Client: I need a nanobody for a patch of bacterial ferritin, the iron-storage protein, that mixes chemistries awkwardly. Trp109, Tyr117 and Trp122 offer aromatic surface, but acids (Asp106, Glu110, Glu126, Glu129) surround them, with Arg112, His114, Asn118 and Gln121 close by. A binder has to cover the rings without leaving the charges and polar groups unanswered. Both chains are numbered sequentially from their first residue.
Target, bacterial ferritin: MASEAMIKKLNSQLNKEFFSSNLYLQMCAWCSHNGLEGAAAFLKTHAAEEKMHMDKFFTFIDELGGLPIIGKLEAPGTEYKNISDMMDQILAHEKFITKSIHELADAAWEERDHAVYNFLQWFISEQHEEETLFRSLIDKLKLVGADNKQGLFLIDRELGQMAAAEAAAPAE
Starting nanobody: QVQLVESGGGLVQPGGRLRLSCAASGFSKINFYAQWYRQSPGTERELVAAIAAIKGRTDYGDSVKGRFTISRDNAKTTVYLEMNSLKPEDTATYYCSAPAPRGQYWGRGTQVTVSS

Folding the sequences together gives this model.
């Protein structure tokens, strides 16, 4: 049985995952508005993935006998200089989420709550993959350069292909 | 695919020692979170020891603390349980367990019997 303090921390993380979903959906809208339809598709798929992360916390809290609580969610920012700026902001946000997950895991360990610690291992692995993905995309954008419209078109196409591949993959 | 295989169980006298091994395959990480559980017939499964993926911290059930040591050999993808000063109440089937992407995995267990 998880402590009240742990349930509160799990709910805090649930809402951070929910915010991540909203953030990526807002970024999807920005990309589409700016003619980057591949990036838009990629971010829309990623927004759905972050919603699934939130759902995992929701279900787990319920299984623990706690009440999942949807709190106040701040509005995501709507202004980005370019896709490169946006990707930098995504990586910074993912690093914030990684730190939050690690702190939550540390708290679970200190409480000797191995059920919660075990649950969080999936997210620790997931965050490593997330940071790796966006660091790779940032590196590609640096190689192309901000003013290389042909390179940006190819990266946008690649992002669209990534989104299409993800949609074709088995859900489980 | 993910698989956990325990070994090292057996019959030992009170005060004796054993070393259990859990060979893991299909785990993609060198450092993985792993647990040892034990269960006697008619009882609930209880946590014996755990080793964290991050920082390698360890935790132990109160009844085994100071007598048992969990460790990990990342090169062999193997988790160990060193069991010292064994008591008859340590008699149980010992299970290795770890999370993987598709859920919690369990080994088949290895029997430890402490009897004179």
């Amino acid at each position: 049985m998880a402590s009240e303090a742990m349930i509160k921390k799990l709910n805090s993380q649930l809402n951070k995952e929910f915010f991540s979903s909203n953030l990526y959906l807002q970024m999807c809208a920005w990309c589409s508005h700016n003619g980057l339809e591949g990036a838009a598709a990629f971010l829309k798929t990623h927004a759905a993935e972050e919603k699934m992360h939130m759902d995992k916390f929701f279900t787990f809290i319920d299984e623990l006998g706690g009440l999942p609580i949807i709190g106040k969610l701040e509005a995501p920012g709507t202004e980005y200089k370019n896709i490169s700026d946006m990707m930098d902001q995504i990586l910074a946000h993912e690093k914030f989420i990684t730190k939050s997950i690690h702190e939550l895991a540390d708290a679970a360990w200190e409480e000797r709550d191995h059920a919660v610690y075990n649950f969080l291992q999936w997210f620790i692995s997931e965050q490593h993959e997330e940071e790796t993905l966006f660091r790779s995309l940032i590196d590609k954008l640096k190689l192309v350069g901000a003013d290389n419209k042909q390179g940006l078109f190819l990266i946008d196409r690649e992002l669209g292909q990534m989104a299409a591949a993800e949609a074709a993959a088995p859900a489980e | 695919q993910v698989q956990l295989v325990e070994s090292g169980g057996g019959l030992v006298q009170p005060g004796g020692r054993l070393r259990l091994s859990c060979a893991a395959s299909g785990f993609s990480k060198i450092n993985f979170y792993a647990q040892w559980y034990r269960q006697s017939p008619g009882t609930e499964r209880e946590l014996v020891a755990a080793i964290a993926a991050i920082k390698g911290r360890t935790d132990y059930g109160d009844s085994v603390k100071g007598r048992f040591t969990i460790s990990r050999d990342n090169a062999k993808t193997t988790v160990y349980l060193e069991m010292n000063s064994l008591k008859p109440e340590d008699t149980a089937t010992y299970y290795c367990s770890a999370p993987a992407p598709r859920g919690q995995y369990w080994g088949r267990g290895t029997q430890v019997t402490v009897s004179s």

Consultant: One caution first: structures and outcomes here are all computed, and no binding has been measured. The starting nanobody has no pose the prediction trusts, so at first there are no contacts to reason from. Each round is compared with the running best, which changes only when a variant is predicted to beat it.

Client: Start with Tyr33, in the binder's CDR1. Is it true, as my colleague thinks, that the Y33S variant is predicted to bind ferritin more poorly than the running best?

Consultant: Yes, your colleague is right: predicted binding is weaker, and the start stays the running best. Serine removes a large aromatic ring and leaves a small polar group. Neither version has a trustworthy pose, though, so the contacts can't explain the result.

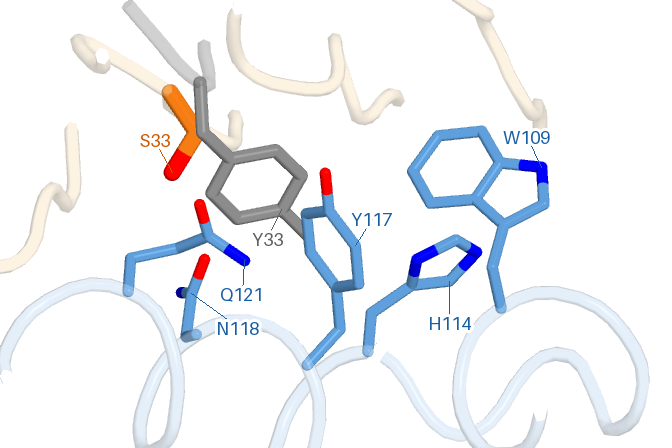
Y33S in close-up, with the old side chain gray, the new one orange and ferritin's Trp109, His114, Tyr117, Asn118 and Gln121 blue. These views use one predicted model apiece and draw its polar contacts as dashes; a bond that most other predictions lack is treated as absent in the text.

Client: Next, Asp59 in the binder's CDR2. Does D59E help or hurt?

Consultant: It hurts, by prediction, and is not kept. Glutamate has the same negative charge on a side chain one carbon longer. With no reliable pose before or after, the reason stays open.

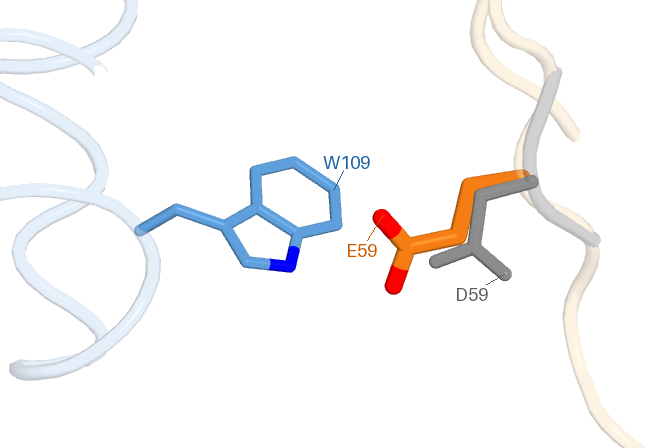
D59E near ferritin's Trp109, with the old binder laid onto the new pose.

Client: Now a paired change: A53P in CDR2 with P101G in CDR3. In a hypothetical where the running best acquires both, which direction would binding move?

Consultant: Upward, most likely, according to the prediction, and both changes are carried forward. The complex now has a confident pose. In it, the binder's Pro53 rests against ferritin's Tyr117 and Gln121, while Gly101 makes only slight contact with Trp122. Proline's nonpolar ring plausibly suits Tyr117, but the two changes arrive together, so neither can be given the credit.

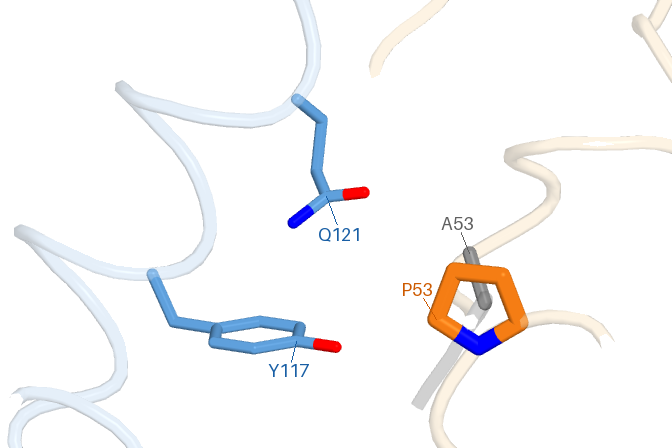
The A53P position in close-up, with ferritin's Tyr117 and Gln121.

Client: With a pose to read, back to Asp59. Does the D59Q variant retain less affinity than the running best?

Consultant: Yes, it is predicted to retain far less, so Asp59 stays. In the running best, Asp59 forms a salt bridge with ferritin's Arg112, hydrogen-bonds to His114 and lies against Trp109. With glutamine the confident pose is gone. Glutamine is polar but uncharged, so losing the charge pairing with Arg112 is a likely reason.

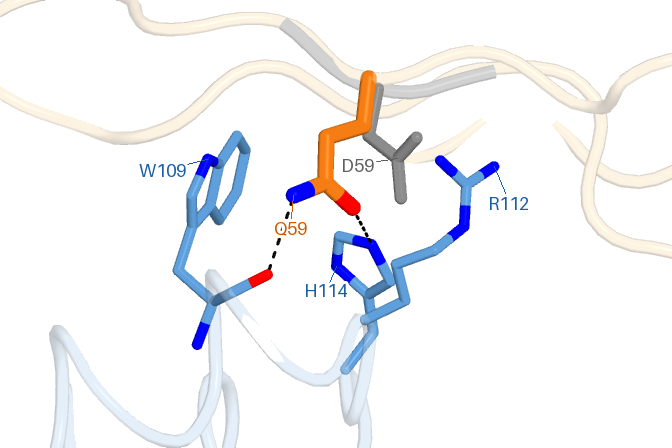
D59Q in close-up, with ferritin's Trp109, Arg112 and His114.

Client: Ala52 is also in CDR2. Would A52G leave the binder binding ferritin any differently?

Consultant: Yes, much more weakly, by prediction, and the change is dropped. Ala52 touches ferritin's Trp109 and Tyr117 through its small methyl group. Glycine has no side chain to offer them, and the variant has no dependable pose. The missing methyl may matter, though it is a small loss for so large an effect.

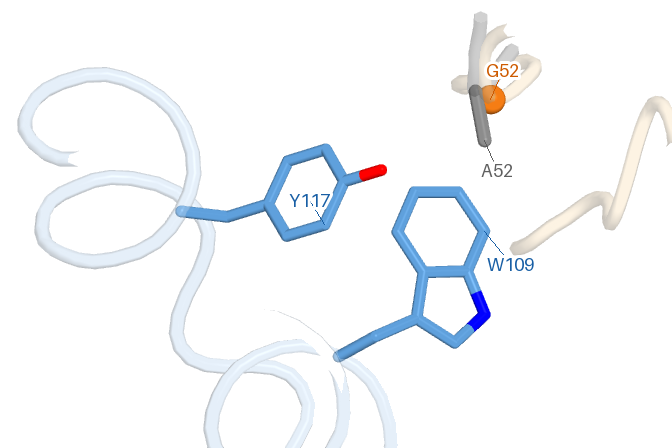
A52G in close-up, with ferritin's Trp109 and Tyr117.

Client: What about Lys29 in CDR1? Does K29S make the predicted association less stable?

Consultant: No, it is predicted to become more stable, and K29S joins the running best. Neither lysine nor serine has a steady contact with ferritin, so the interface doesn't explain the gain. Serine is smaller and uncharged, but which of those matters, if either, can't be told from this.

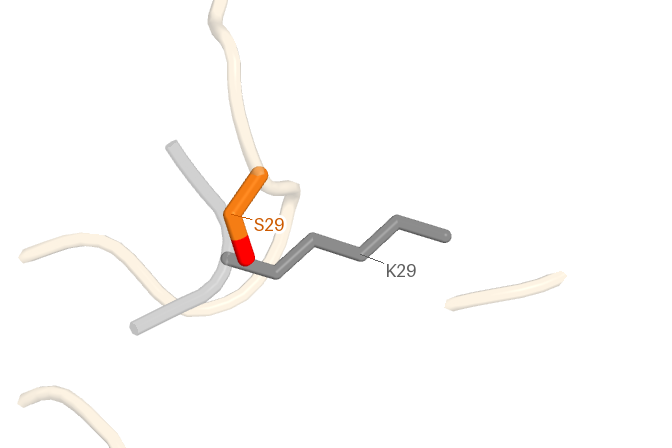
K29S in close-up, with no ferritin residue near enough to be drawn.

Client: Ala52 again, this time made larger. My colleague thinks the A52L variant is predicted to bind more poorly than the running best. Is that true?

Consultant: Yes, your colleague is right, and the predicted drop is large. Alanine is kept. It sits against ferritin's Trp109, and with leucine no reliable pose remains. Leucine is nonpolar too, so bulk is the likelier problem. Since glycine also fails here, the position appears to want something small, but not bare.

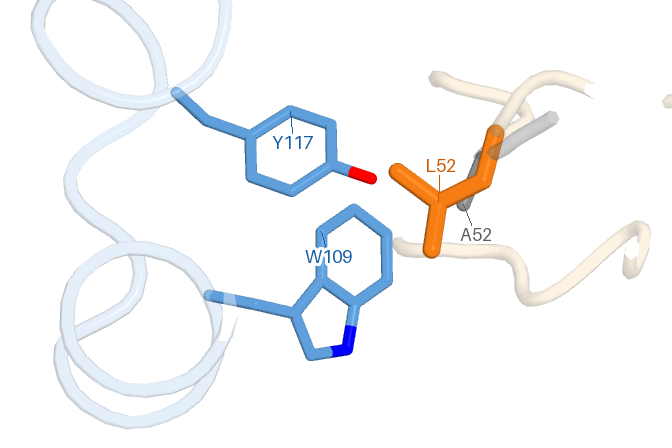
A52L in close-up, with ferritin's Trp109 and Tyr117.

Client: And a greasy side chain at Asp59: does D59L help or hurt?

Consultant: It hurts badly, by prediction, and is rejected. Leucine could still offer Trp109 a nonpolar surface, but it can neither pair with ferritin's Arg112 nor hydrogen-bond to His114. The pose is lost again, which fits a need for charge here.

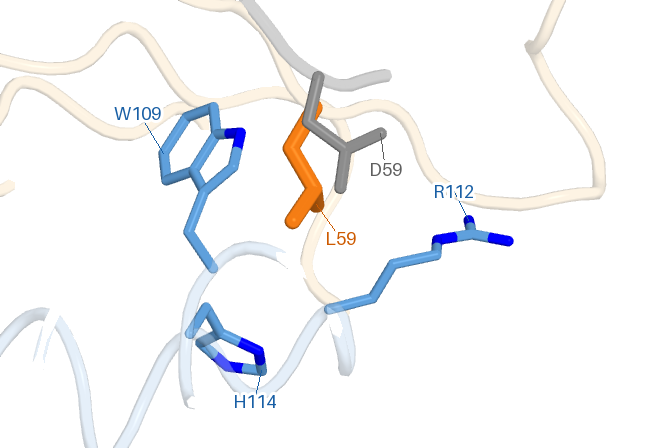
D59L in close-up, with ferritin's Trp109, Arg112 and His114.

Client: Now that there is a pose, return to Tyr33. If the running best acquires Y33K, which direction would binding move?

Consultant: Downward, most likely, and a long way; the prediction favors keeping tyrosine. Tyr33 lies among ferritin's Trp109, Tyr117, Asn118 and Gln121 and hydrogen-bonds to His114. The lysine variant has no trusted pose. Lysine is long and charged but has no aromatic ring, which probably suits Trp109 and Tyr117 less well.

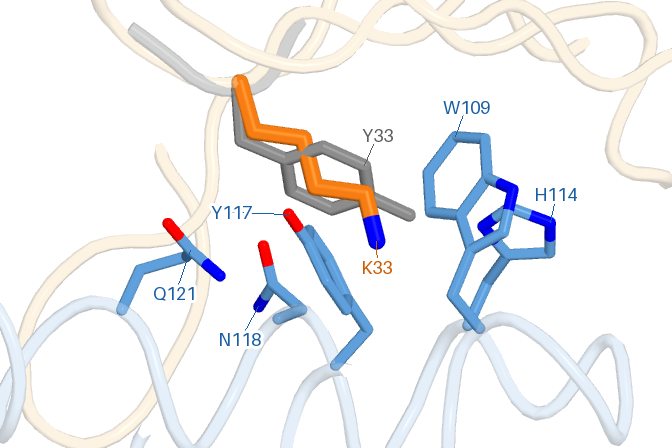
Y33K laid onto the earlier design's pose, with ferritin's Trp109, His114, Tyr117, Asn118 and Gln121.

Client: D59E was first tried on the starting design. Made in the present running best, does it retain less affinity?

Consultant: Yes, far less, by prediction, so aspartate remains. This time there are contacts to consider: the salt bridge to ferritin's Arg112, the hydrogen bond to His114 and the contact with Trp109. Glutamate keeps the charge, yet the confident pose disappears. Charge alone seems insufficient, and the extra length is the likely fault.

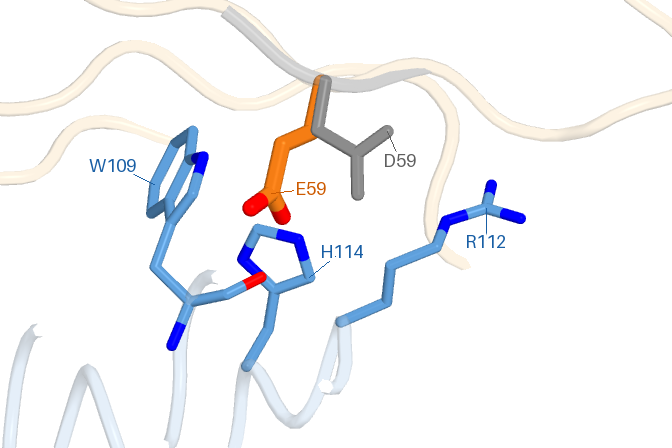
D59E laid onto the earlier design's pose, with ferritin's Trp109, Arg112 and His114.

Client: Suppose Y33K and D59E are made together. Would the pair leave the binder binding ferritin any differently?

Consultant: Yes, much more weakly, by prediction, and neither change is adopted. The pair puts at risk both Tyr33's aromatic contacts and Asp59's pairing with Arg112, and no reliable pose survives. This round can't divide the blame, but each change alone is also predicted to be strongly harmful.

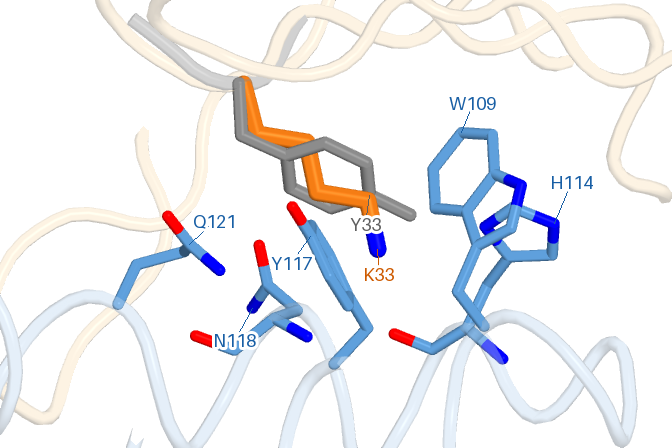
The Y33K position of the double variant laid onto the earlier design's pose, with ferritin's Trp109, His114, Tyr117, Asn118 and Gln121.

Client: Arginine is flatter and can hydrogen-bond more widely than lysine. Does Y33R make the predicted association less stable?

Consultant: Yes, much less stable, and Tyr33 stays. Its contacts with ferritin's Trp109, Tyr117, Asn118 and Gln121, and its hydrogen bond to His114, have no dependable replacement in the arginine variant. Serine, lysine and arginine all lack tyrosine's aromatic ring, the simplest common explanation.

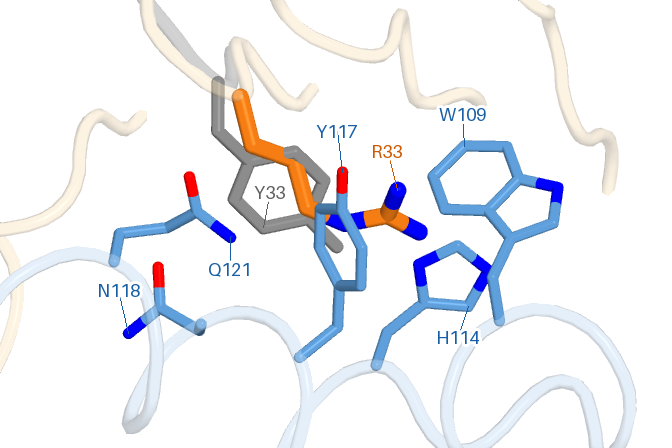
Y33R laid onto the earlier design's pose, with ferritin's Trp109, His114, Tyr117, Asn118 and Gln121.

Client: Two more CDR2 positions could supply aromatic rings. Is my colleague right that the variant with A50F and T58F is predicted to bind more poorly than the running best?

Consultant: Yes, and by a wide margin, so both changes are left out. Ala50 only grazes ferritin's Trp109 and His114, and Thr58 only grazes Trp109. With two phenylalanines the pose is no longer trustworthy. Crowding is a reasonable guess, but nothing shows which phenylalanine does the harm.

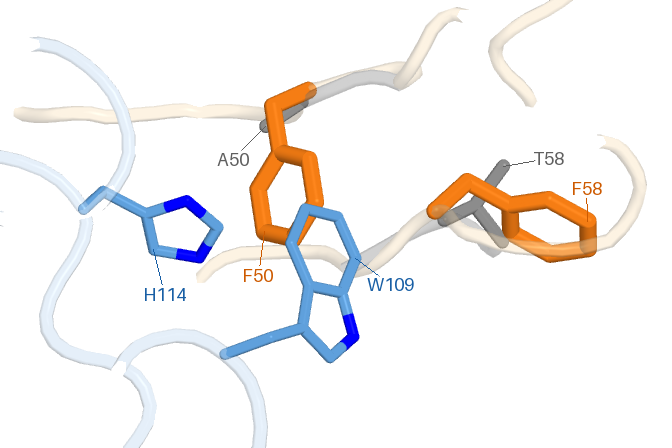
A50F and T58F laid onto the earlier design's pose, with ferritin's Trp109 and His114.

Client: Arg57, also in CDR2, faces the acids. Does R57Y help or hurt?

Consultant: It hurts, by prediction, and arginine is retained. Arg57 makes salt bridges with ferritin's Asp106 and Glu110 and lies against Trp109. Tyrosine keeps the Trp109 contact but has no positive charge for the acids, which probably accounts for the loss.

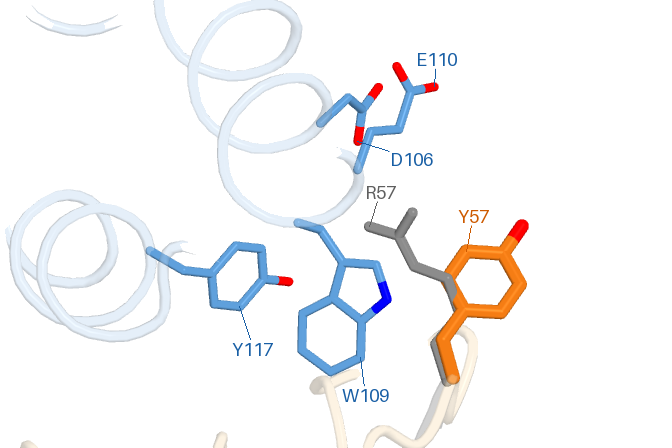
R57Y in close-up, with ferritin's Asp106, Trp109, Glu110 and Tyr117.

Client: In CDR3, Pro99 is next. If the running best acquires P99N, which direction would binding move?

Consultant: Upward, most likely, and by a large step; P99N is carried forward. Pro99 rests against ferritin's Asn118 and Gln121. Asn99 still touches Gln121 and now hydrogen-bonds to Asn118, at both its backbone and its side chain. The binder's Gln104 also gains contact with Asn118, while its Gln35 loses a hydrogen bond there. A polar side chain facing a polar patch is the likely benefit.

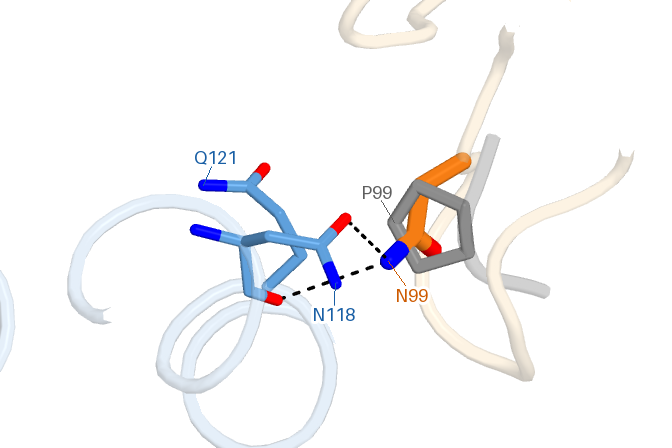
P99N in close-up, with ferritin's Asn118 and Gln121.

Client: Gly101 in CDR3 lies near Trp122. Does the G101F variant retain less affinity than the running best?

Consultant: Yes, far less, by prediction, and glycine stays. Gly101 has only light contact with ferritin's Gln121, Trp122 and Ser125. Phenylalanine might seem a natural partner for Trp122, but the confident pose is lost. Its bulk is the probable reason.

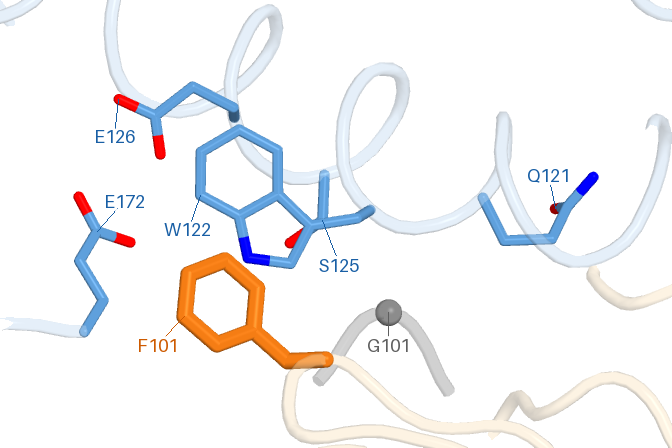
G101F in close-up, with ferritin's Gln121, Trp122, Ser125, Glu126 and Glu172.

Client: And Gln104, also in CDR3: would Q104H leave the binder binding ferritin any differently?

Consultant: Yes, more weakly, by prediction, so glutamine is kept. The contacts point the other way: His104 still lies against ferritin's Asn118 and adds a hydrogen bond to it. They don't explain the result, which is a reminder that one more hydrogen bond need not mean a better predicted binder.

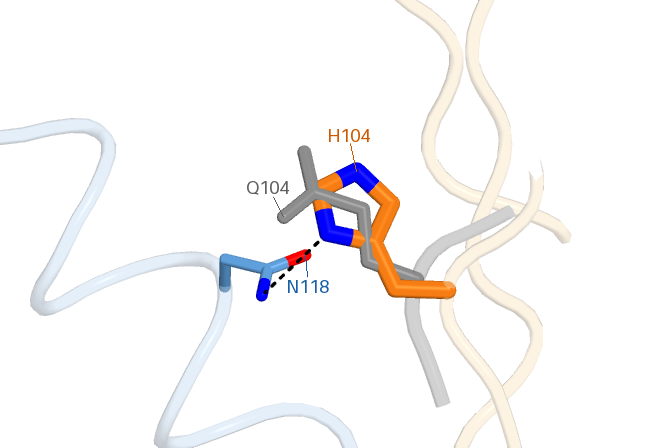
Q104H in close-up, with ferritin's Asn118.

Client: So which design comes out on top?

Consultant: The one carrying K29S, A53P, P99N and P101G. It is predicted to be far better than the start, with a confident interface.
Best design: QVQLVESGGGLVQPGGRLRLSCAASGFSSINFYAQWYRQSPGTERELVAAIAPIKGRTDYGDSVKGRFTISRDNAKTTVYLEMNSLKPEDTATYYCSANAGRGQYWGRGTQVTVSS

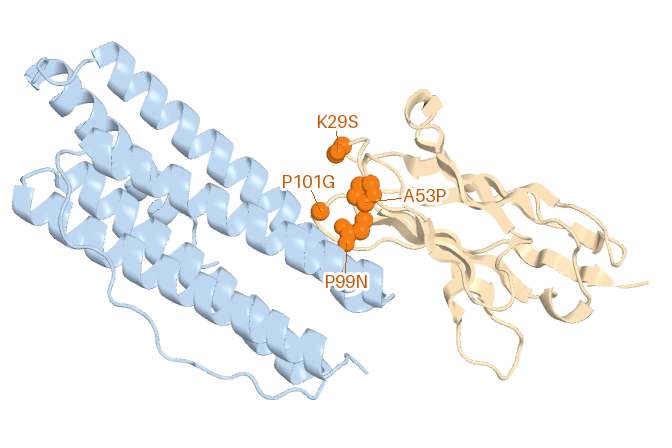
The whole final complex, with ferritin pale blue, the binder pale orange and the side chains that differ from the start as orange spheres.

Client: What, then, does this target want from a binder?

Consultant: The predictions favor an aromatic tyrosine at 33, among Trp109, Tyr117 and His114, and a short acid at 59 for Arg112 and His114; neutral or longer replacements do badly there. They favor a positive charge at 57 for Asp106 and Glu110, though only tyrosine is tested against it. Position 52 needs a small methyl-sized side chain, and 99 does better with a polar asparagine facing Asn118 than with proline.

Proline at 53 and glycine at 101 work as a pair, with their separate shares unknown. Arg102 also pairs with Glu126 and Glu129 and covers Trp122 in the final model, while Asp62 pairs with Arg112; neither is tested by a change.

What to avoid is bulk where the fit looks close: leucine at 52, phenylalanine at 101, and phenylalanines at 50 and 58 together. Aromatic target residues don't reward every added ring. The gain from serine at 29 and the loss from histidine at 104 remain unexplained by contacts, so they are weaker guides for a new design.